Designing a minibinder for a DUF3168 protein

The target is a DUF3168 domain-containing protein from Bacillota, possibly a single domain of it. The site lies mostly on its strands, where a 65-residue minibinder rests with two helices.

Target sequence: MIDVENEVFNRIATKLREQFDPISVYGEYVKSPAVFPAVMIEEKANSIYQKSQDSGNVENHVSVMYEVNVYSNKQTGKKSECKAIFKVIDDEFASMGFTRILKEPISNLEDATIYRLVGRYTAVVSKNKEIYRR

Starting binder: GYDPDAFHLTEADQDELVRITMEFMARFMAENEELSAGEYNRRLGAQMQQLSADYVARMEAERAQ

Structure prediction before any mutation:
């Protein structure tokens, strides 16, 4: 199975931890992050695309979709903080060849003191190759 | 880019857009065999961004009523 999840997580988490302190970065949904700002990076889809014919020796591809959530609870500047963090995430996904397909919505959360930005990114990855690098 | 004062999709809208985009990718790959992952991603990027923009415009128009 094509599995780029650890590489995606490690590249993004490394960049975020270099530039923001404190920050929590998770590879899964976490209801109660240890510290804000918090980032959750989840692979939401991993689908084998339809092949017209497969004789068993052709390079296989999958499409993947990642959902990224960025949360801030700063008393002031929470929107700006989320935007700054999201910019780093966006640049890393672009460098890996992903396309952002979703605008960053502002939605009311269960806790109105928390500002949340959501991004969704897609790419095609090959079965036996690393993700595209630029 | 992002504009905080602009129209924004609901969570359900976002999920629908994801489904539309993933279906488009699958069809594109079925119709354009034997490309590398890099070539697929280069060809799909602008088209997927256009699909997103068109979807947002449609939802905004529907809810202007």
């Amino acid at each position: 199975m094509i599995d780029v999840e650890n590489e995606v997580f490690n590249r993004i988490a490394t960049k975020l931890r270099e530039q923001f302190d404190p920050i929590s970065v998770y590879g899964e949904y976490v209801k109660s992050p240890a510290v804000f700002p918090a980032v959750m990076i989840e692979e939401k889809a991993n689908s084998i695309y339809q092949k017209s014919q497969d004789s068993g020796n052709v390079e296989n591809h999958v499409s993947v979709m990642y959902e990224v959530n960025v949360y801030s609870n700063k008393q002031t500047g929470k929107k700006s903080e989320c935007k700054a963090i999201f910019k780093v995430i966006d640049d890393e996904f672009a460098s890996m060849g992903f396309t952002r397909i979703l605008k960053e919505p502002i939605s009311n959360l269960e806790d109105a003191t928390i500002y949340r930005l959501v991004g969704r990114y897609t790419a095609v990855v090959s079965k036996n190759k690393e993700i595209y690098r630029r | 880019g992002y504009d905080p004062d602009a129209f924004h999709l609901t969570e359900a809208d976002q999920d629908e857009l994801v489904r539309i985009t993933m279906e488009f990718m699958a069809r594109f790959m079925a119709e354009n065999e034997e490309l590398s992952a890099g070539e697929y991603n280069r060809r799909l990027g602008a088209q997927m961004q256009q699909l997103s923009a068109d979807y947002v415009a449609r939802m905004e128009a529907e809810r202007a009523q």

All structures here, and all verdicts on whether an edit strengthens, weakens or preserves binding, are computed rather than measured.

1. Binder Gln14, in the first helix, lies against target Leu102, and its backbone hydrogen-bonds to target Arg120. What does leucine in place of Gln14 do? The design is predicted to bind better and becomes the running best. Leucine keeps the backbone bond and meets target Ile106 and Arg120, suggesting that this spot suits a nonpolar side chain.

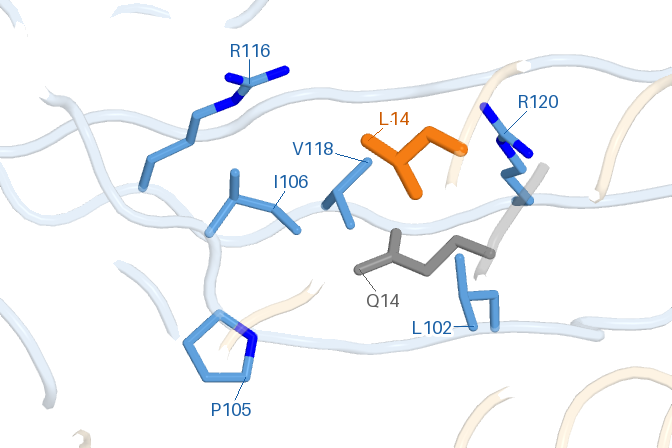
Leucine (orange) in place of binder Gln14 (gray), with target Leu102, Ile106 and Arg120 in blue. Each close-up shows one of several predicted models, with close polar atoms joined by dashes; the discussion ignores those that don't recur across predictions.

2. Binder Leu14 touches target Ile106 and Arg120, while binder Glu33, in a loop, hydrogen-bonds to target Tyr49 and Lys51. How do lysine in place of Leu14 and aspartate in place of Glu33 fare? Predicted binding is far weaker. Aspartate keeps both bonds. Lysine pairs with target Glu104 but leaves Ile106 and brings positive charge near Arg116, making it the likelier cause.

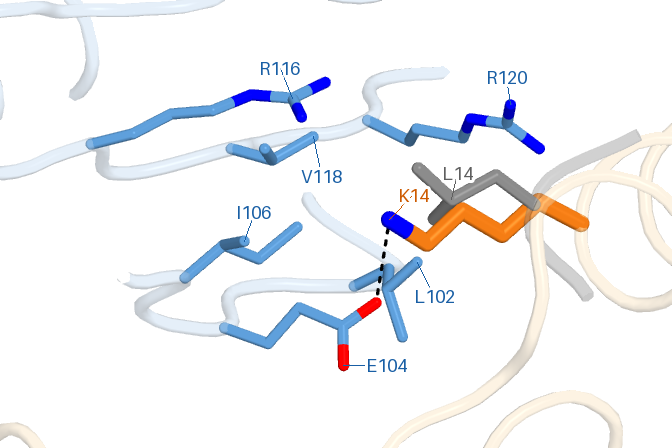
Lysine in place of binder Leu14, with target Glu104, Ile106 and Arg116.

3. Binder Met29 rests on target Tyr49 and Val124, and binder Leu44, in the second helix, grazes that valine. What follows from isoleucine in place of Met29 and arginine in place of Leu44? The ranking hardly moves, and neither is kept. Arginine hydrogen-bonds to target Thr122 and the Ala123 backbone, while isoleucine loses Val124, so gain and loss may cancel.

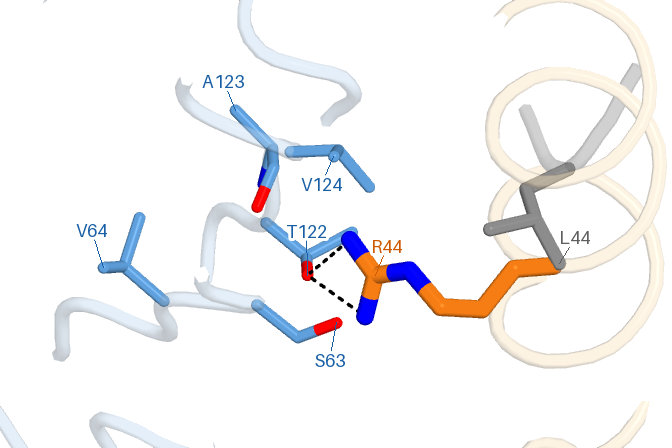
Arginine in place of binder Leu44, with target Thr122, Ala123 and Val124.

4. In the second helix, binder Ser52 hydrogen-bonds to the backbone of target Ile101. What about glutamate in place of Ser52? It ranks far lower. Glutamate gains a salt bridge to target Arg120 but loses the backbone bond. A small hydroxyl probably fits against this strand better than a long, charged group.

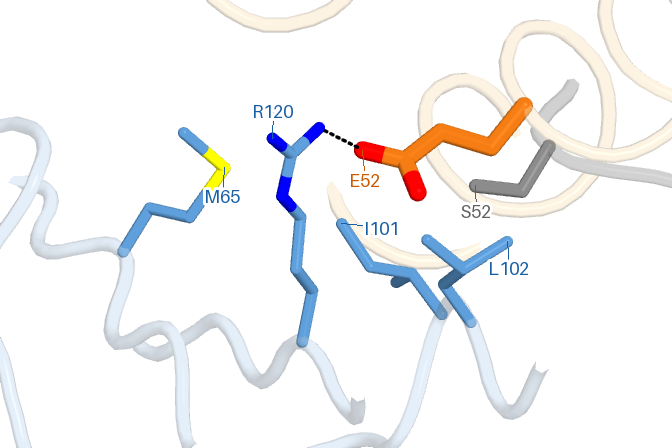
Glutamate in place of binder Ser52, with target Ile101, Leu102 and Arg120.

5. Binder Glu11, early in the first helix, forms a salt bridge with target Arg116. How does tyrosine in place of Glu11 compare? It is predicted to bind worse. Tyrosine lies against the arginine and hydrogen-bonds to it, which apparently cannot replace the attraction of opposite charges.

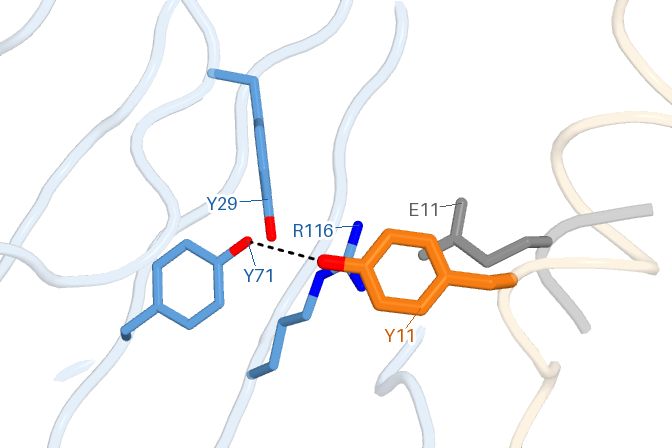
Tyrosine in place of binder Glu11, with target Tyr29, Tyr71 and Arg116.

6. Binder Leu14 contacts target Ile106 and Arg120, and binder Tyr40, in the second helix, covers target His61 and Val124. What happens with isoleucine in place of each? Predicted binding is weaker. Of those target partners, position 14 retains only Ile106 and position 40 only Val124. Shape may matter as well as hydrophobicity, though either edit could be responsible.

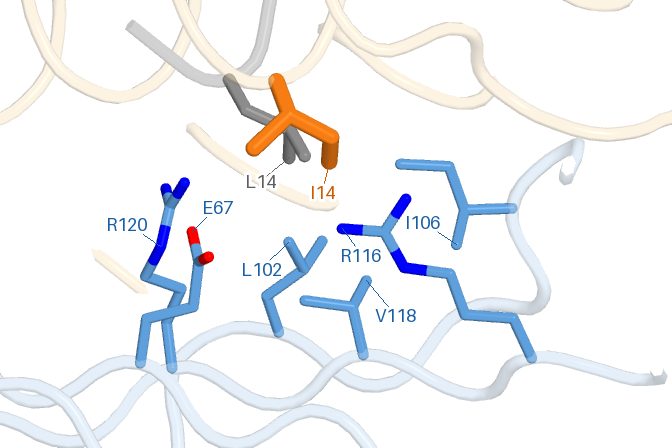
Isoleucine in place of binder Leu14, with target Ile106 and Arg120.

7. In the binder's second helix, Gly38 has no lasting contact and Val56 leans on target Glu104. What does alanine in place of both do? The design ranks lower. Binder Ala38 only brushes target Arg133, and binder Ala56 scarcely reaches target Glu104. The lost valine packing is a plausible cause, but the edits are not separated.

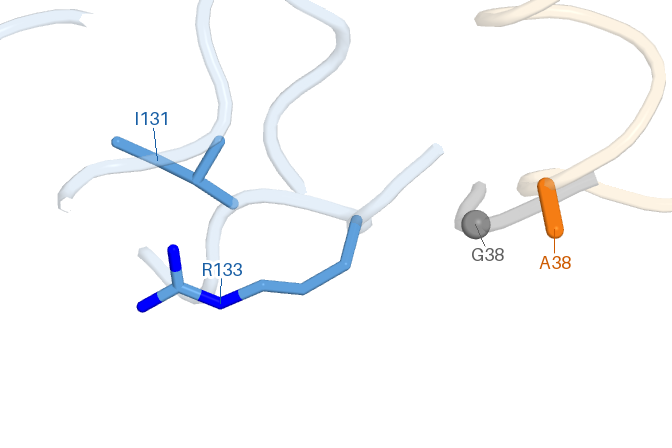
Alanine in place of binder Gly38, with target Ile131 and Arg133.

8. Binder Leu14 sits against target Ile106 and Arg120, while binder Ala37, in the second helix, skims target His61, Val124 and Ser126. How do tryptophan in place of Leu14 and asparagine in place of Ala37 fare? The design is predicted to bind far worse. It cannot be placed reliably on the target, so contacts offer no explanation; tryptophan may simply be too bulky.

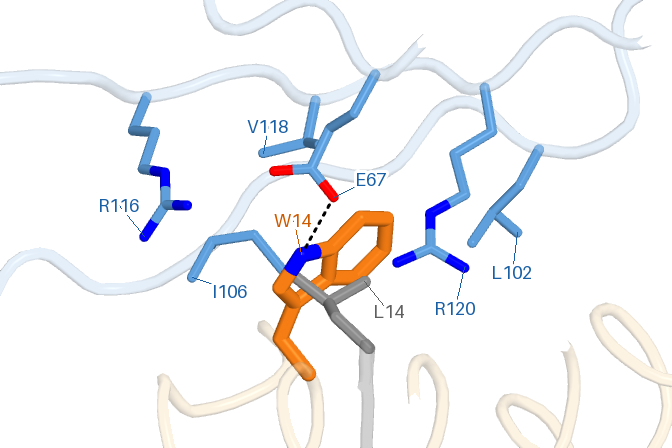
Tryptophan in place of binder Leu14, with target Leu102, Ile106 and Arg120.

9. Binder His8, in the opening loop, lies along target Pro105, Ile106 and Ser107, whereas binder Ala37 makes only glancing contacts. What comes of phenylalanine in place of His8 and glutamine in place of Ala37? Predicted binding is about the same, and the running best stands. Phenylalanine adds target Tyr115 and glutamine grazes target His61, with no evident net benefit.

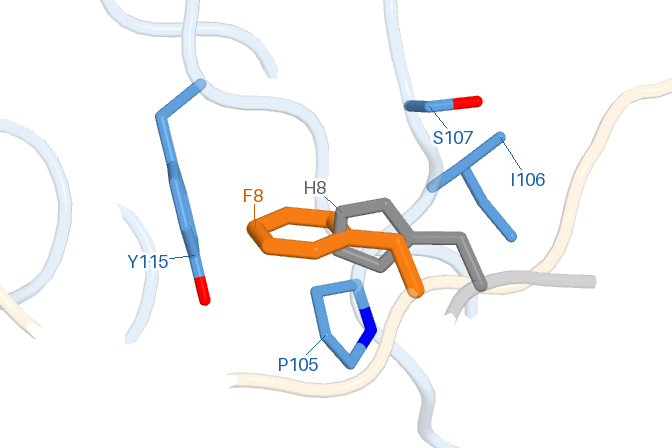
Phenylalanine in place of binder His8, with target Pro105, Ile106, Ser107 and Tyr115.

10. Binder His8 touches that same target stretch, and binder Thr21, in the first helix, touches target Met65. What about tyrosine in place of His8 with glutamine in place of Thr21? Predicted binding is far stronger, and both join the running best. Tyrosine keeps histidine's partners, glutamine keeps Met65 and hydrogen-bonds to target Arg120, and binder Leu9 gains backbone bonds to target Pro105 and Ser107. Glutamine's longer reach and a better-seated loop may both contribute.

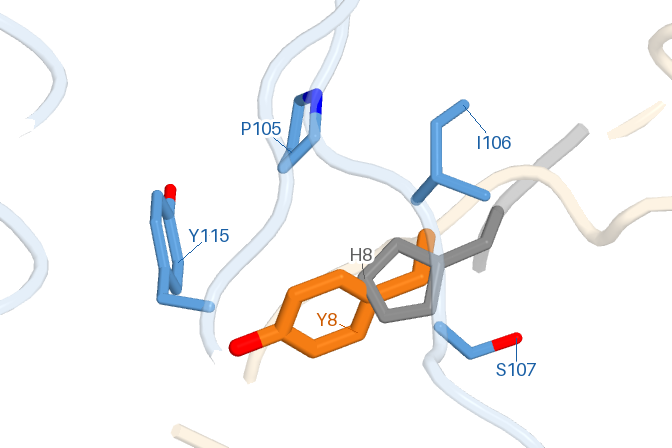
Tyrosine in place of binder His8, with target Pro105, Ile106 and Ser107.

11. Binder Val18, in the first helix, now contacts target Lys44 and Arg120. How does leucine in place of Val18 compare? It ranks about level and is not kept. Leucine holds both partners and adds target Met65, so the position seems to accept either nonpolar side chain.

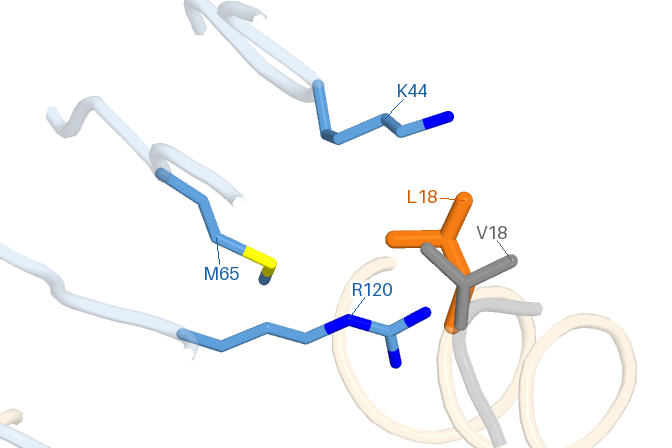
Leucine in place of binder Val18, with target Lys44, Met65 and Arg120.

12. Binder Glu34, in the connecting loop, brushes target Lys51, and binder Met48, in the second helix, rests on target Ile101 and Thr122. What do serine in place of Glu34 and tyrosine in place of Met48 do? The design is predicted to bind worse. Serine makes no lasting contact. Tyrosine adds target Met65, while binder Gln21 loses target Met65 and Arg120, suggesting that the ring displaces the glutamine.

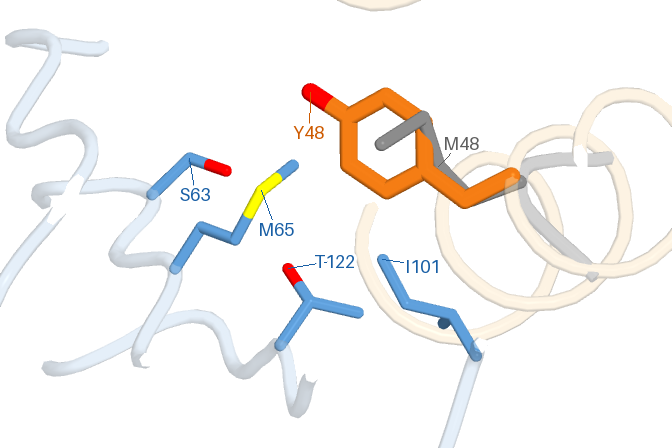
Tyrosine in place of binder Met48, with target Met65, Ile101 and Thr122.

13. Binder Ala37 now sits just within reach of target Lys51 and His61. What follows from lysine in place of Ala37? Predicted binding is essentially unchanged, so alanine stays. Lysine forms a salt bridge with target Glu59 and touches target Tyr132; perhaps this charge pair is too exposed to water to add much.

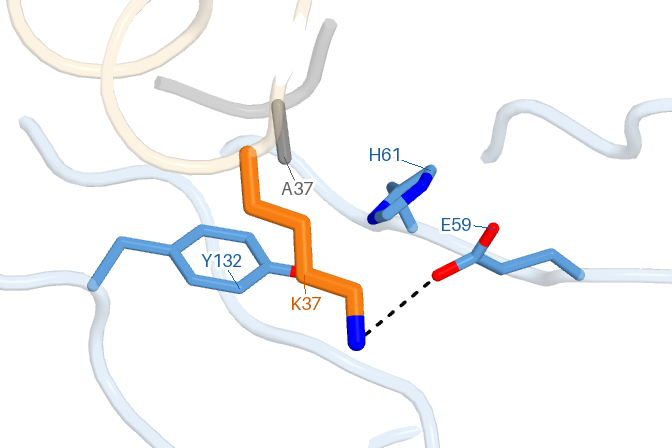
Lysine in place of binder Ala37, with target Glu59, His61 and Tyr132.

14. Binder Leu44 grazes target Ser63, and binder Val56 meets target Glu104. How do tyrosine in place of Leu44 and methionine in place of Val56 fare? They rank alongside the running best, which stands. Tyrosine covers target Ser63, Thr122 and Val124 and hydrogen-bonds to the threonine, while methionine keeps Glu104. There appears to be room for larger side chains, but little reward.

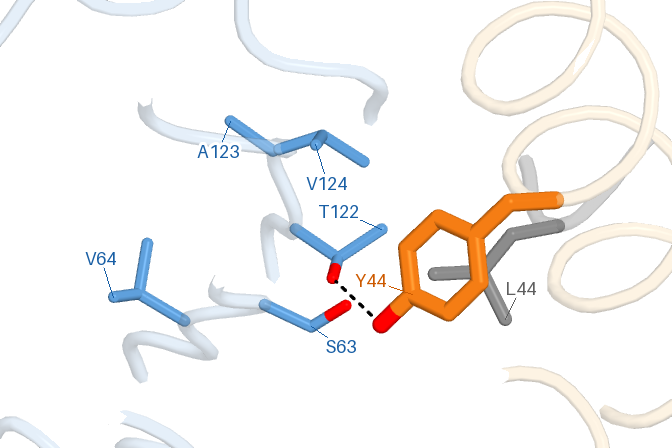
Tyrosine in place of binder Leu44, with target Ser63, Thr122 and Val124.

15. Binder Leu9 touches target Glu104 and Ile106 and pairs backbone to backbone with Pro105 and Ser107; binder Glu11 bridges to target Arg116. What happens with tyrosine in place of Leu9 and threonine in place of Glu11? Predicted binding is far weaker. Tyrosine keeps the packing and a bond to Ser107 but loses the backbone pairing, and threonine reduces the salt bridge to a hydrogen bond. Given step 5, the missing charge probably contributes.

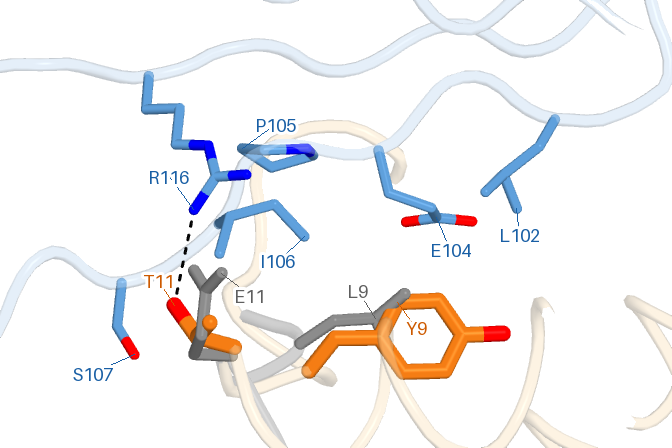
Tyrosine in place of binder Leu9 and threonine in place of Glu11, with target Pro105, Ser107 and Arg116.

16. Binder Ala6, in the opening loop, has no stable contact, and binder Tyr40 now lies on target Tyr49 and Val124. What about glutamate in place of Ala6 and alanine in place of Tyr40? The design ranks higher, and both are kept. Glutamate forms a salt bridge with target Lys79, touches Pro105 and hydrogen-bonds to Tyr115; binder Asp3 also pairs with that lysine. Alanine retains only Val124, so firmer anchoring of the loop is the likelier benefit, though neither edit is tried alone.

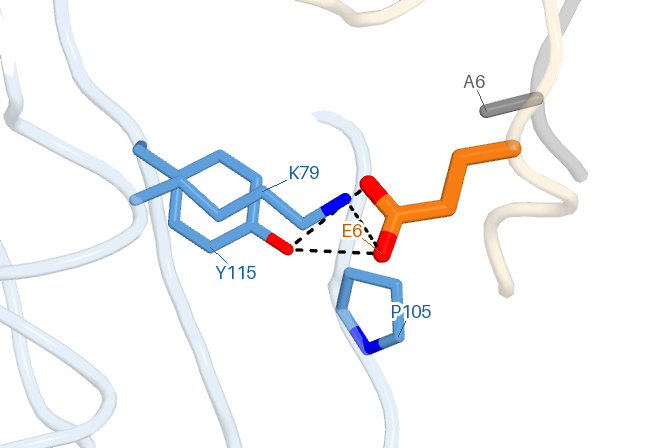
Glutamate in place of binder Ala6, with target Lys79, Pro105 and Tyr115.

The overall best is the design from step 16, which carries Glu6, Tyr8, Leu14, Gln21 and Ala40 and is predicted to bind far better than the start.

Final binder: GYDPDEFYLTEADLDELVRIQMEFMARFMAENEELSAGEANRRLGAQMQQLSADYVARMEAERAQ

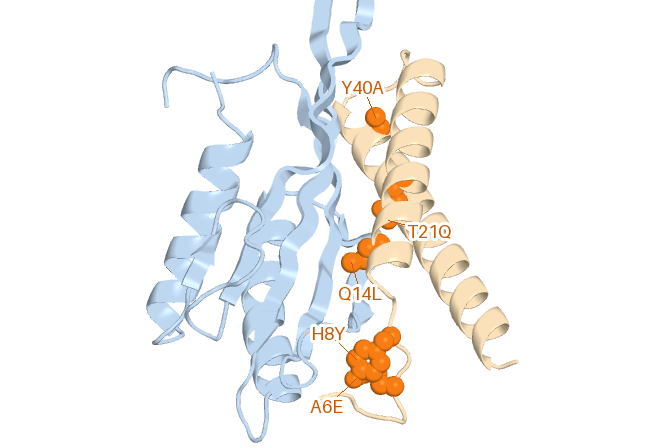
The final complex, with the target pale blue, the binder pale orange and side chains that differ from the start as orange spheres.

The predictions favor a binder that lays nonpolar side chains along the target's strands and secures them with well-placed polar contacts. Single edits support leucine at binder position 14 beside target Ile106, an acidic residue at 11 facing target Arg116, and serine at 52 against the target's Ile101 backbone. Paired edits point less firmly to tyrosine at 8 along target Pro105 to Ser107, glutamine at 21 reaching target Arg120, glutamate at 6 near target Lys79, and leucine at 9 with its backbone pairing intact. Binder Met22, Met25 and Asn41 also carry the modelled interface but are never varied.

The predictions disfavor glutamate at binder position 52 and loss of the charge at 11, and probably also lysine or tryptophan at 14 and a large ring at 48. Extra contacts from positions 18, 37 and 44 bring no clear predicted gain.